Client: How does a helical minibinder cover a surface where tryptophans and leucines lie among acidic side chains and exposed backbone, without stranding polar groups away from water? My target is a WSC-domain-containing protein from Lentinus tigrinus.

Target sequence: MRFTPLTLIALALPVYVYSFDPPTLPFGWTTWYACVVDNPSRVIVDDVITQSSNNTPAACIEHCDAQLYLWAGVEYSNECHCGIGLQPLGPPPQAPVSECDLPCSGDPNLACGGSWRIQIYLCTGLPRCGA

Starting binder: DDIEEIIEILEAYLPESLREELRRMPDEDVELVFQAAFEIHQQGGDPAEDIEYIIRRILRHRRRQ

This is the structural model for those sequences.
Amino acid sequence: MRFTPLTLIALALPVYVYSFDPPTLPFGWTTWYACVVDNPSRVIVDDVITQSSNNTPAACIEHCDAQLYLWAGVEYSNECHCGIGLQPLGPPPQAPVSECDLPCSGDPNLACGGSWRIQIYLCTGLPRCGA
Amino acid sequence: DDIEEIIEILEAYLPESLREELRRMPDEDVELVFQAAFEIHQQGGDPAEDIEYIIRRILRHRRRQ
Repeated sequence: MRFTPLTLIALALPVYVYSFDPPTLPFGWTTWYACVVDNPSRVIVDDVITQSSNNTPAACIEHCDAQLYLWAGVEYSNECHCGIGLQPLGPPPQAPVSECDLPCSGDPNLACGGSWRIQIYLCTGLPRCGA
Repeated sequence: DDIEEIIEILEAYLPESLREELRRMPDEDVELVFQAAFEIHQQGGDPAEDIEYIIRRILRHRRRQ
């Protein structure tokens, strides 16, 4: 009988590599910037932030679109951001997509930004978004 | 000065009735129209269709505020 009684372990820990699914977006909405550095002044102009335990890119976009916002963003898993522009004018500071790595509160297979990292969506479609 | 140049650029793509609306918009909203149009144009969009749509959506949003 030969086993070492203290060799436990099993630990081939599953190394969780987050591999997020691409989101399905509401009609007319486009992923505009994959990952942007946010800041306390906010990249989204007139930023209206709603926290939701069911946050996904689609749910956030539907929420913003119903209020006729032009821009939407998901941040920090549970934050939905709506607004009418971006600041500063010109492209906001981009971040690597790997920094938008928090699972959405509404679907762990989808990415919803990160700490001070926001995914930005724009209503670009004709016919009009949400029509 | 800059805002007048932006307005002149945007007006080139608008029917007369929307030119009047654009000139009534606050300067900061005109800049947001230009920003969205510029972003879409850089992605290969058509400024003429996009500018009218952007203006109407911002105006509808402001009316709901």

Consultant: It has to balance nonpolar packing with hydrogen bonding, here through helices 3 and 4. All structures and outcomes are computed, not measured. I mark target residues as such; the others are the binder's.

Client: Take L32V+R57W. L32 touches target V45 and I84. R57 forms a salt bridge with target D65, hydrogen-bonds to target Y69's backbone and lies against target L68, L70 and C123.

Consultant: The pair ranks far worse than the start, with no reliable binding arrangement. Losing arginine's polar interactions is a plausible cause, but valine may contribute.

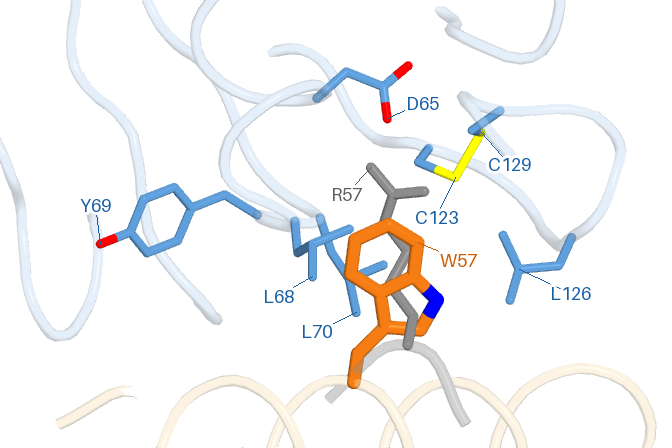
R57W near target D65, L68 and L70, with the old side chain gray, the new one orange and target residues blue. Each close-up shows one of several predicted models, with close polar atoms joined by dashes; the description keeps to bonds found in a majority of the models.

Client: What about I40A? I40, in helix 3, meets target W32, L122 and T124.

Consultant: Predicted affinity is lower, and the binder's placement becomes uncertain. Alanine probably leaves this patch underfilled.

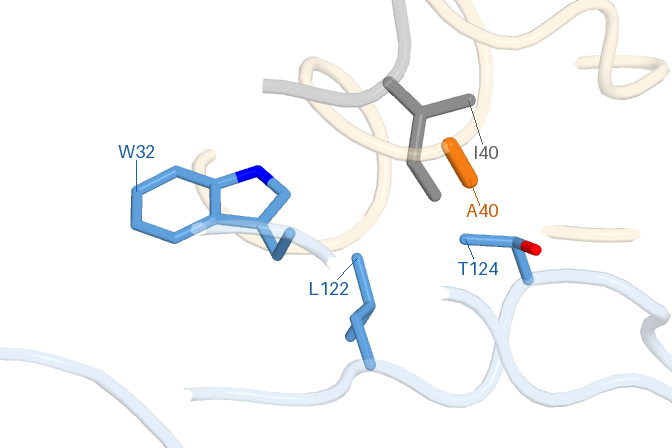
I40A beside target W32, L122 and T124.

Client: And Q35Y+Y53H? Q35 touches target L86 and L89, bonding to the former's backbone. Y53 touches target C123 and R128 and bonds to target C129's backbone.

Consultant: They are predicted to be tolerated, without gain, so the start remains the current lead. Y35 hydrogen-bonds to target Y33 and the target G90 backbone, while H53 meets target L126 and C129. New interactions may offset those lost.

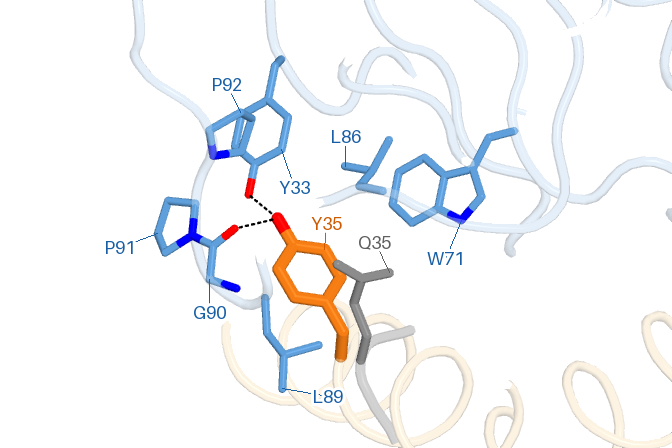
Q35Y among target Y33, W71, L86 and L89.

Client: D29E lengthens a helix 3 acid that has no lasting target contact.

Consultant: It ranks worse. E29 finds no steady partner either, and R64 gains a bond to target A66's backbone, so the contacts don't explain the decline.

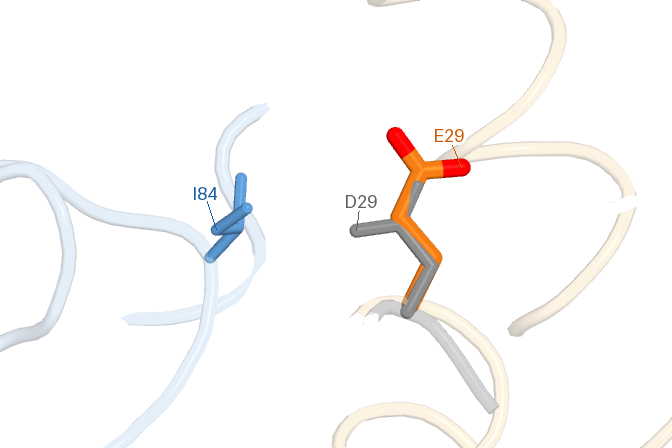
D29E with target I84.

Client: How does L32S fare, replacing the leucine against target V45 and I84?

Consultant: It ranks better and becomes the current lead. S32 keeps only target I84, Q35 switches its backbone bond from target L86 to G90, and E39 reaches target W71. A smaller residue may let helix 3 settle differently.

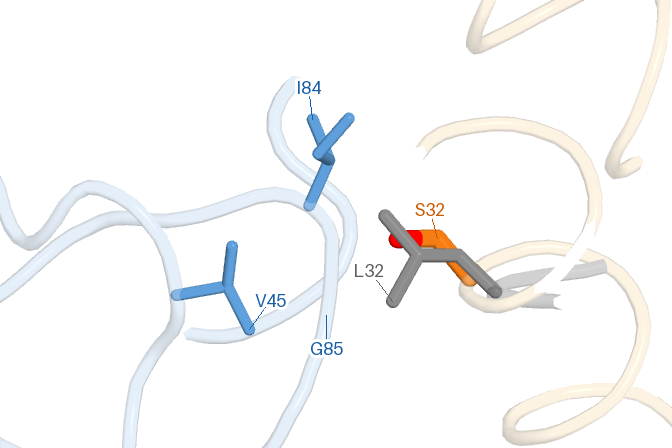
L32S beside target V45, I84 and G85.

Client: Consider E28Q+I40L. E28 has no stable contact; I40 rests on target W32, L122 and T124.

Consultant: Predicted affinity is higher, and both join L32S in the current lead. Q28 touches target V45, L40 keeps isoleucine's partners, and R62 pairs with target D46. Either removing a charge or reshaping the packing could help.

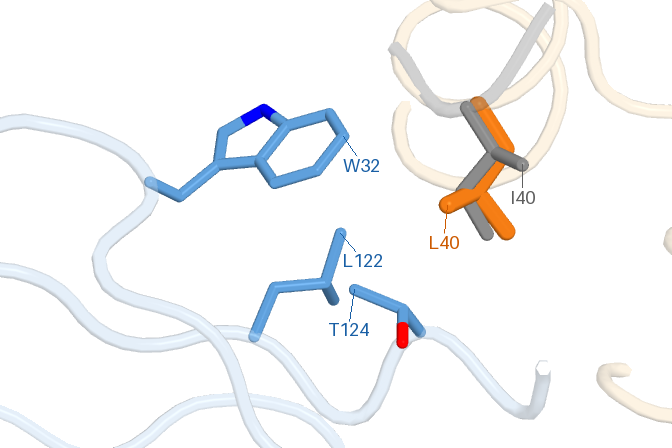
I40L against target W32, L122 and T124.

Client: Y13F removes a hydroxyl in helix 1, where Y13 makes no persistent target contact.

Consultant: The ranking is essentially unchanged, and it isn't kept. F13 also stays off the target, which probably explains the indifference.

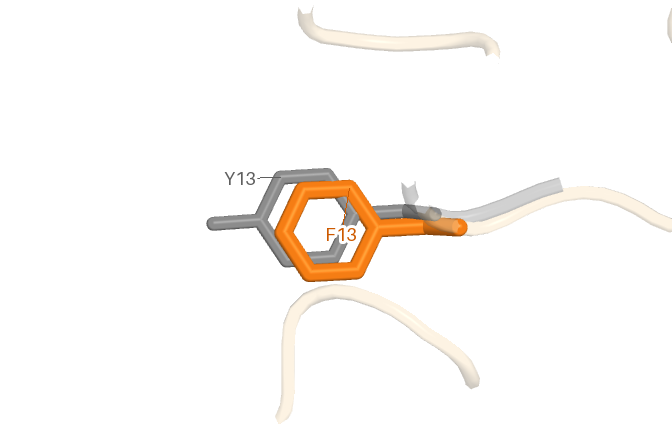
Y13F, with no target residue near enough to draw.

Client: What of R60K+R64Q in helix 4? R60 grazes target L68, and R64 bonds to target A66's backbone.

Consultant: This variant ranks about level, leaving the current lead in place. K60 rests against target L68, while Q64 only skims that loop. Neither arginine seems essential.

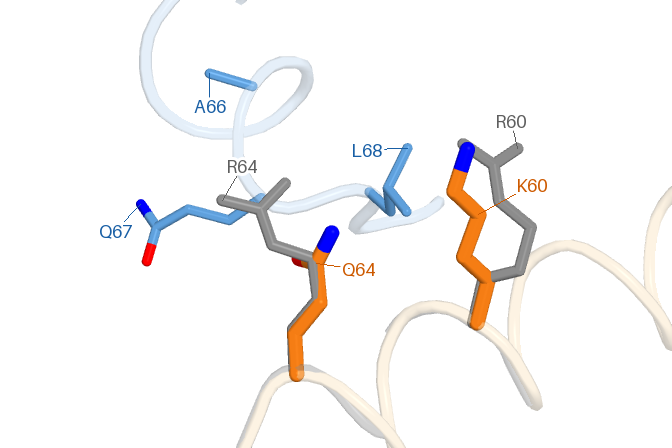
R60K+R64Q near target A66, Q67 and L68.

Client: And Q28L+Q35M? Q28 touches target V45; Q35 touches target L89 and bonds to target G90's backbone.

Consultant: Together they are predicted to be damaging. L28 retains target V45, and M35 lies along target L86, L89 and G90. Methionine cannot donate glutamine's hydrogen bond, a possible cost that this pair doesn't isolate.

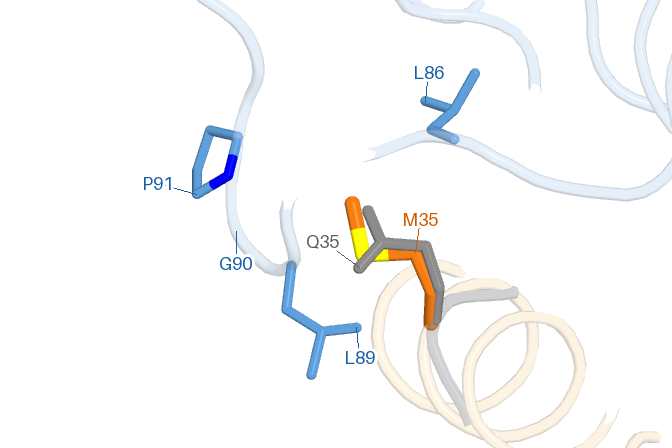
Q35M beside target L86, L89 and G90.

Client: E31Q+S32D moves a negative charge along helix 3. E31 brushes target L89, and S32 meets target I84.

Consultant: It ranks worse. Q31 has no steady contact, D32 touches target I84 and G85, and R62 loses its salt bridge to target D46. Partly burying a carboxylate beside isoleucine may be costly.

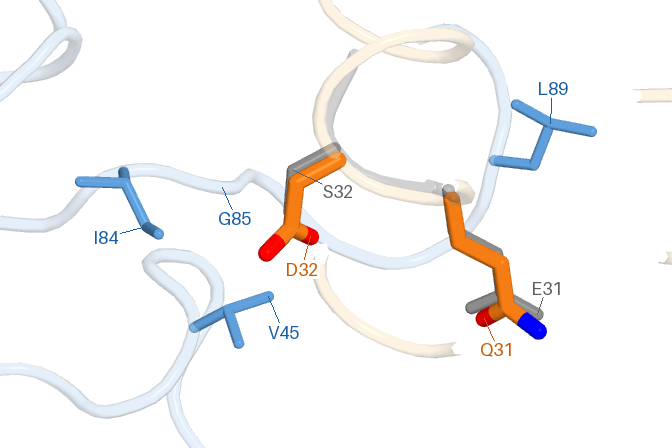
E31Q+S32D near target V45, I84, G85 and L89.

Client: What happens with R57E+R64K? R57 pairs with target D65, and R64 bonds to target A66's backbone.

Consultant: Predicted affinity is far lower, and no dependable complex emerges. Glutamate probably repels target D65. The earlier tolerance of Q64 also points toward position 57.

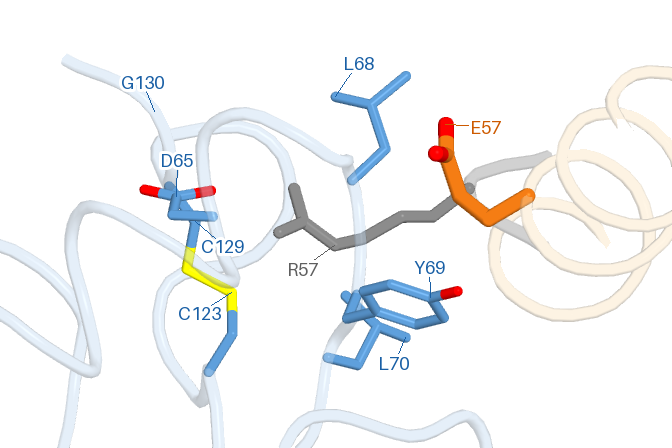
R57E near target D65, L68, Y69 and L70.

Client: How about F34Y+R57M? F34 touches target L89, while R57 runs past target L68, L70 and C123 to its salt bridge.

Consultant: The variant is predicted to be severely damaging and cannot be placed with confidence. Methionine mimics arginine's nonpolar stem but lacks its charged tip, which may matter, although Y34 could share responsibility.

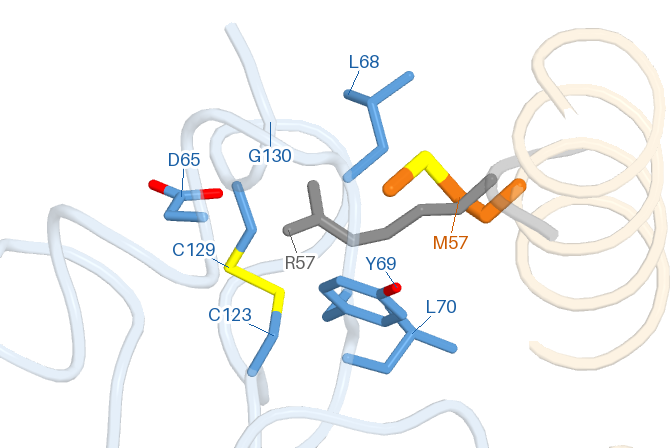
R57M near target D65, L70 and C123.

Client: Q35V+I54A shortens two residues. Q35 contacts target L89 and G90; I54, in helix 4, lightly touches target L70.

Consultant: It ranks far worse, without a trustworthy docked structure. Valine cannot make the amide's hydrogen bond, and alanine might loosen the binder's own packing. Their effects can't be separated.

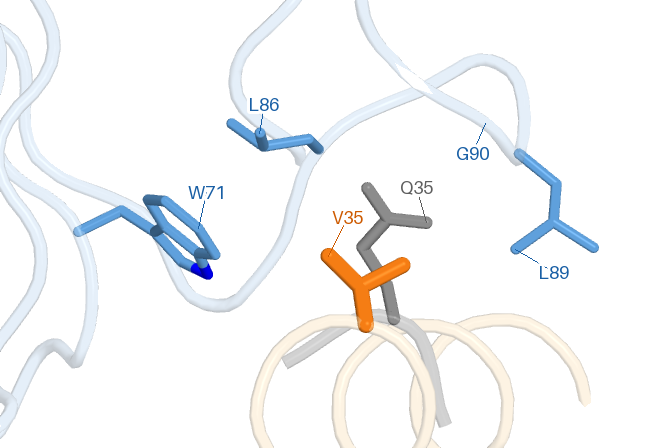
Q35V near target W71, L86, L89 and G90.

Client: What does E39L do? In helix 3, E39 lies against target W32 and Y33 and hydrogen-bonds to both.

Consultant: Predicted affinity is far higher, making this the current lead. L39 sits against target W32 and W71. Q35 trades target G90 for backbone bonds to target L86, P88 and L89, while L40 loses target W32 and L122. Leucine probably suits the aromatic rings because glutamate's hydrogen bonds don't repay the cost of stripping water from its charge.

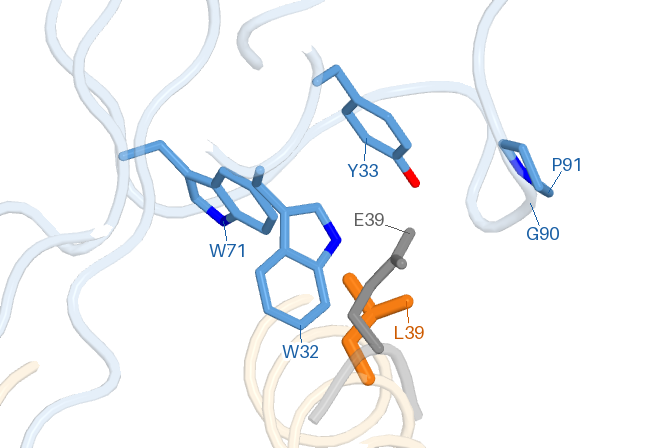
E39L among target W32, Y33 and W71.

Client: And Q35E+Q43F? Q35 makes those backbone bonds, and Q43 touches target W32.

Consultant: The pair ranks far worse. E35 keeps only the bond to target L86, F43 touches target W32 and T124, and H61 loses target I84. Charged glutamate cannot donate to backbone carbonyls, a likely drawback, though phenylalanine may also interfere.

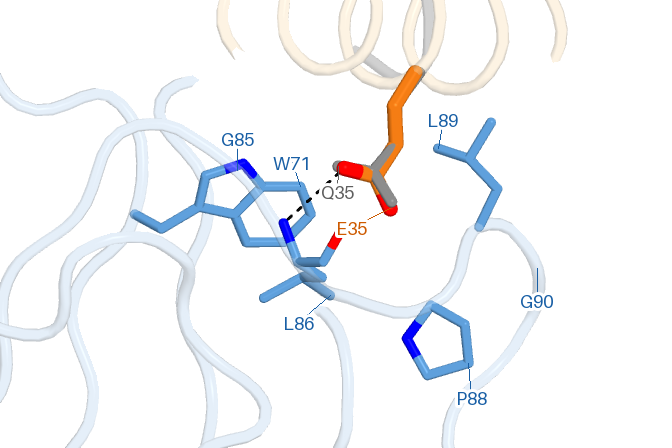
Q35E beside target L86, P88 and L89.

Client: R64H replaces an arginine that bonds to target A66's backbone and leans on target L68.

Consultant: It is predicted to be tolerated but isn't carried forward. H64 merely brushes target L68, suggesting that the bond near the binder's end adds little.

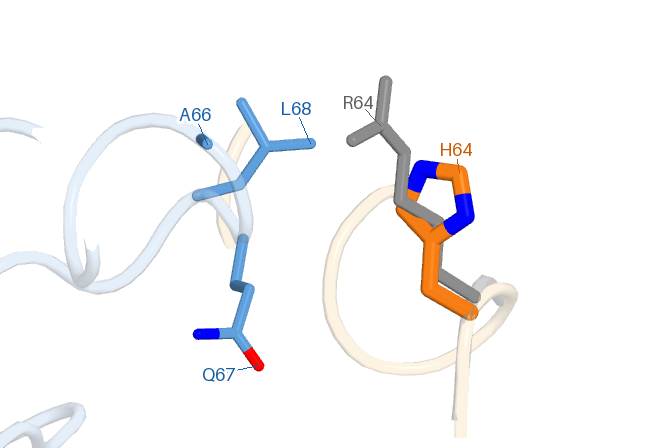
R64H near target A66, Q67 and L68.

Client: E31R reverses the charge of a residue resting on target L89.

Consultant: It ranks about the same, so the current lead stands. R31 only grazes that leucine; either charge can probably stay in water.

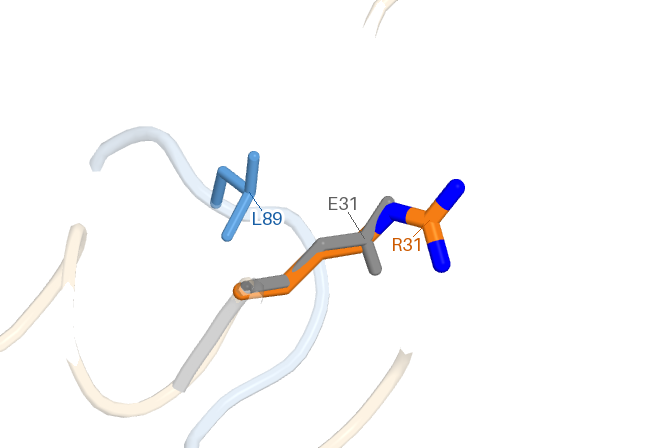
E31R beside target L89.

Client: What about R57F alone? R57 pairs with target D65, bonds to the backbone of target L68 and Y69, and touches target L70 and C123.

Consultant: Predicted affinity is far lower. F57 still contacts target L68, Y69 and L70, but the salt bridge and hydrogen bonds vanish, and S32, Q35 and Y53 lose contacts too. This single substitution suggests that packing cannot replace arginine's polar tip, consistent with the tryptophan, glutamate and methionine variants.

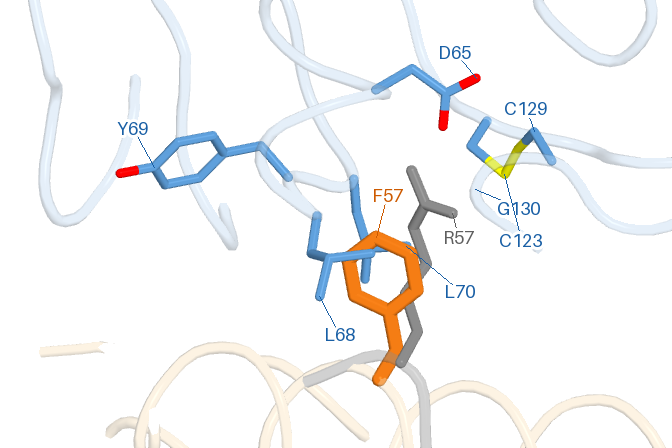
R57F among target D65, L68, Y69 and L70.

Client: And A36V+Y53A? A36, in helix 3, scarcely reaches target L70. Y53, in helix 4, contacts target C123 and R128 and bonds to target C129's backbone.

Consultant: The combination is predicted to be advantageous and becomes the current lead. V36 meets target W71 and L122, while A53, I54 and R57 all reach target L126, although D50 loses its salt bridge to target R128. Valine may fill a gap while alanine makes room for that target loop; neither earns the credit alone.

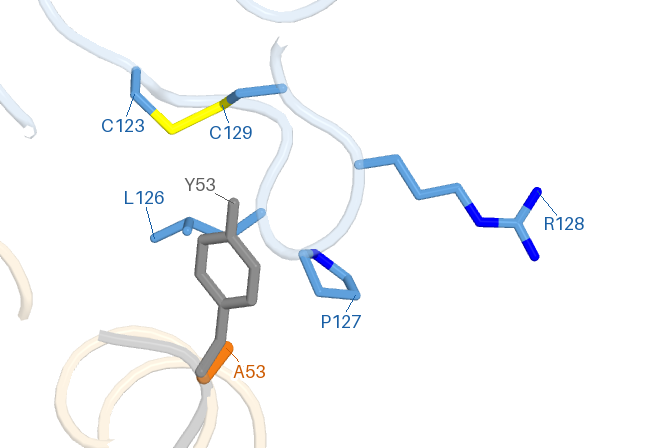
Y53A near target C123, L126, R128 and C129.

Client: Which design ranks best overall?

Consultant: The one carrying E28Q+L32S+A36V+E39L+I40L+Y53A. It ranks far better than the start, and its interface is predicted with confidence.

Final binder: DDIEEIIEILEAYLPESLREELRRMPDQDVESVFQVAFLLHQQGGDPAEDIEAIIRRILRHRRRQ

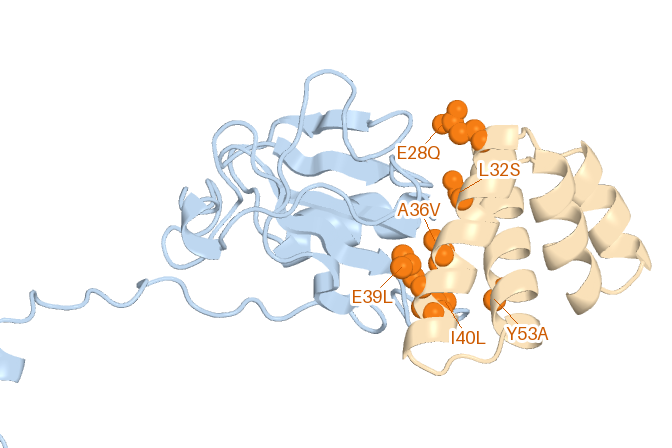
The final complex, with the target pale blue, the binder pale orange and side chains that differ from the start as orange spheres.

Client: So what does this target want from a binder?

Consultant: The predictions favor nonpolar packing flanked by well-placed hydrogen-bond donors. On helix 3, leucine at 39 against target W32 and W71 has the clearest support. Valine at 36 and leucine at 40 extend that surface, though each arrives with another substitution. Glutamine at 35 suits the backbone of target L86, P88 and L89. Tyrosine, also a donor, is tolerated there in one pair, whereas pairs containing methionine, valine or glutamate rank lower. Beside target I84, small, neutral serine is favored at 32.

On helix 4, the predictions favor arginine at 57, joining target D65 to the nearby backbone. I58 and H61 also line the interface, but their alternatives are untested. Alanine at 53, alongside V36, accommodates target L126, while positions 31, 60 and 64 allow some variation. The models argue against replacing R57, trimming 40 to alanine or keeping an acid at 39, and, less certainly, against acids at 32 and 35.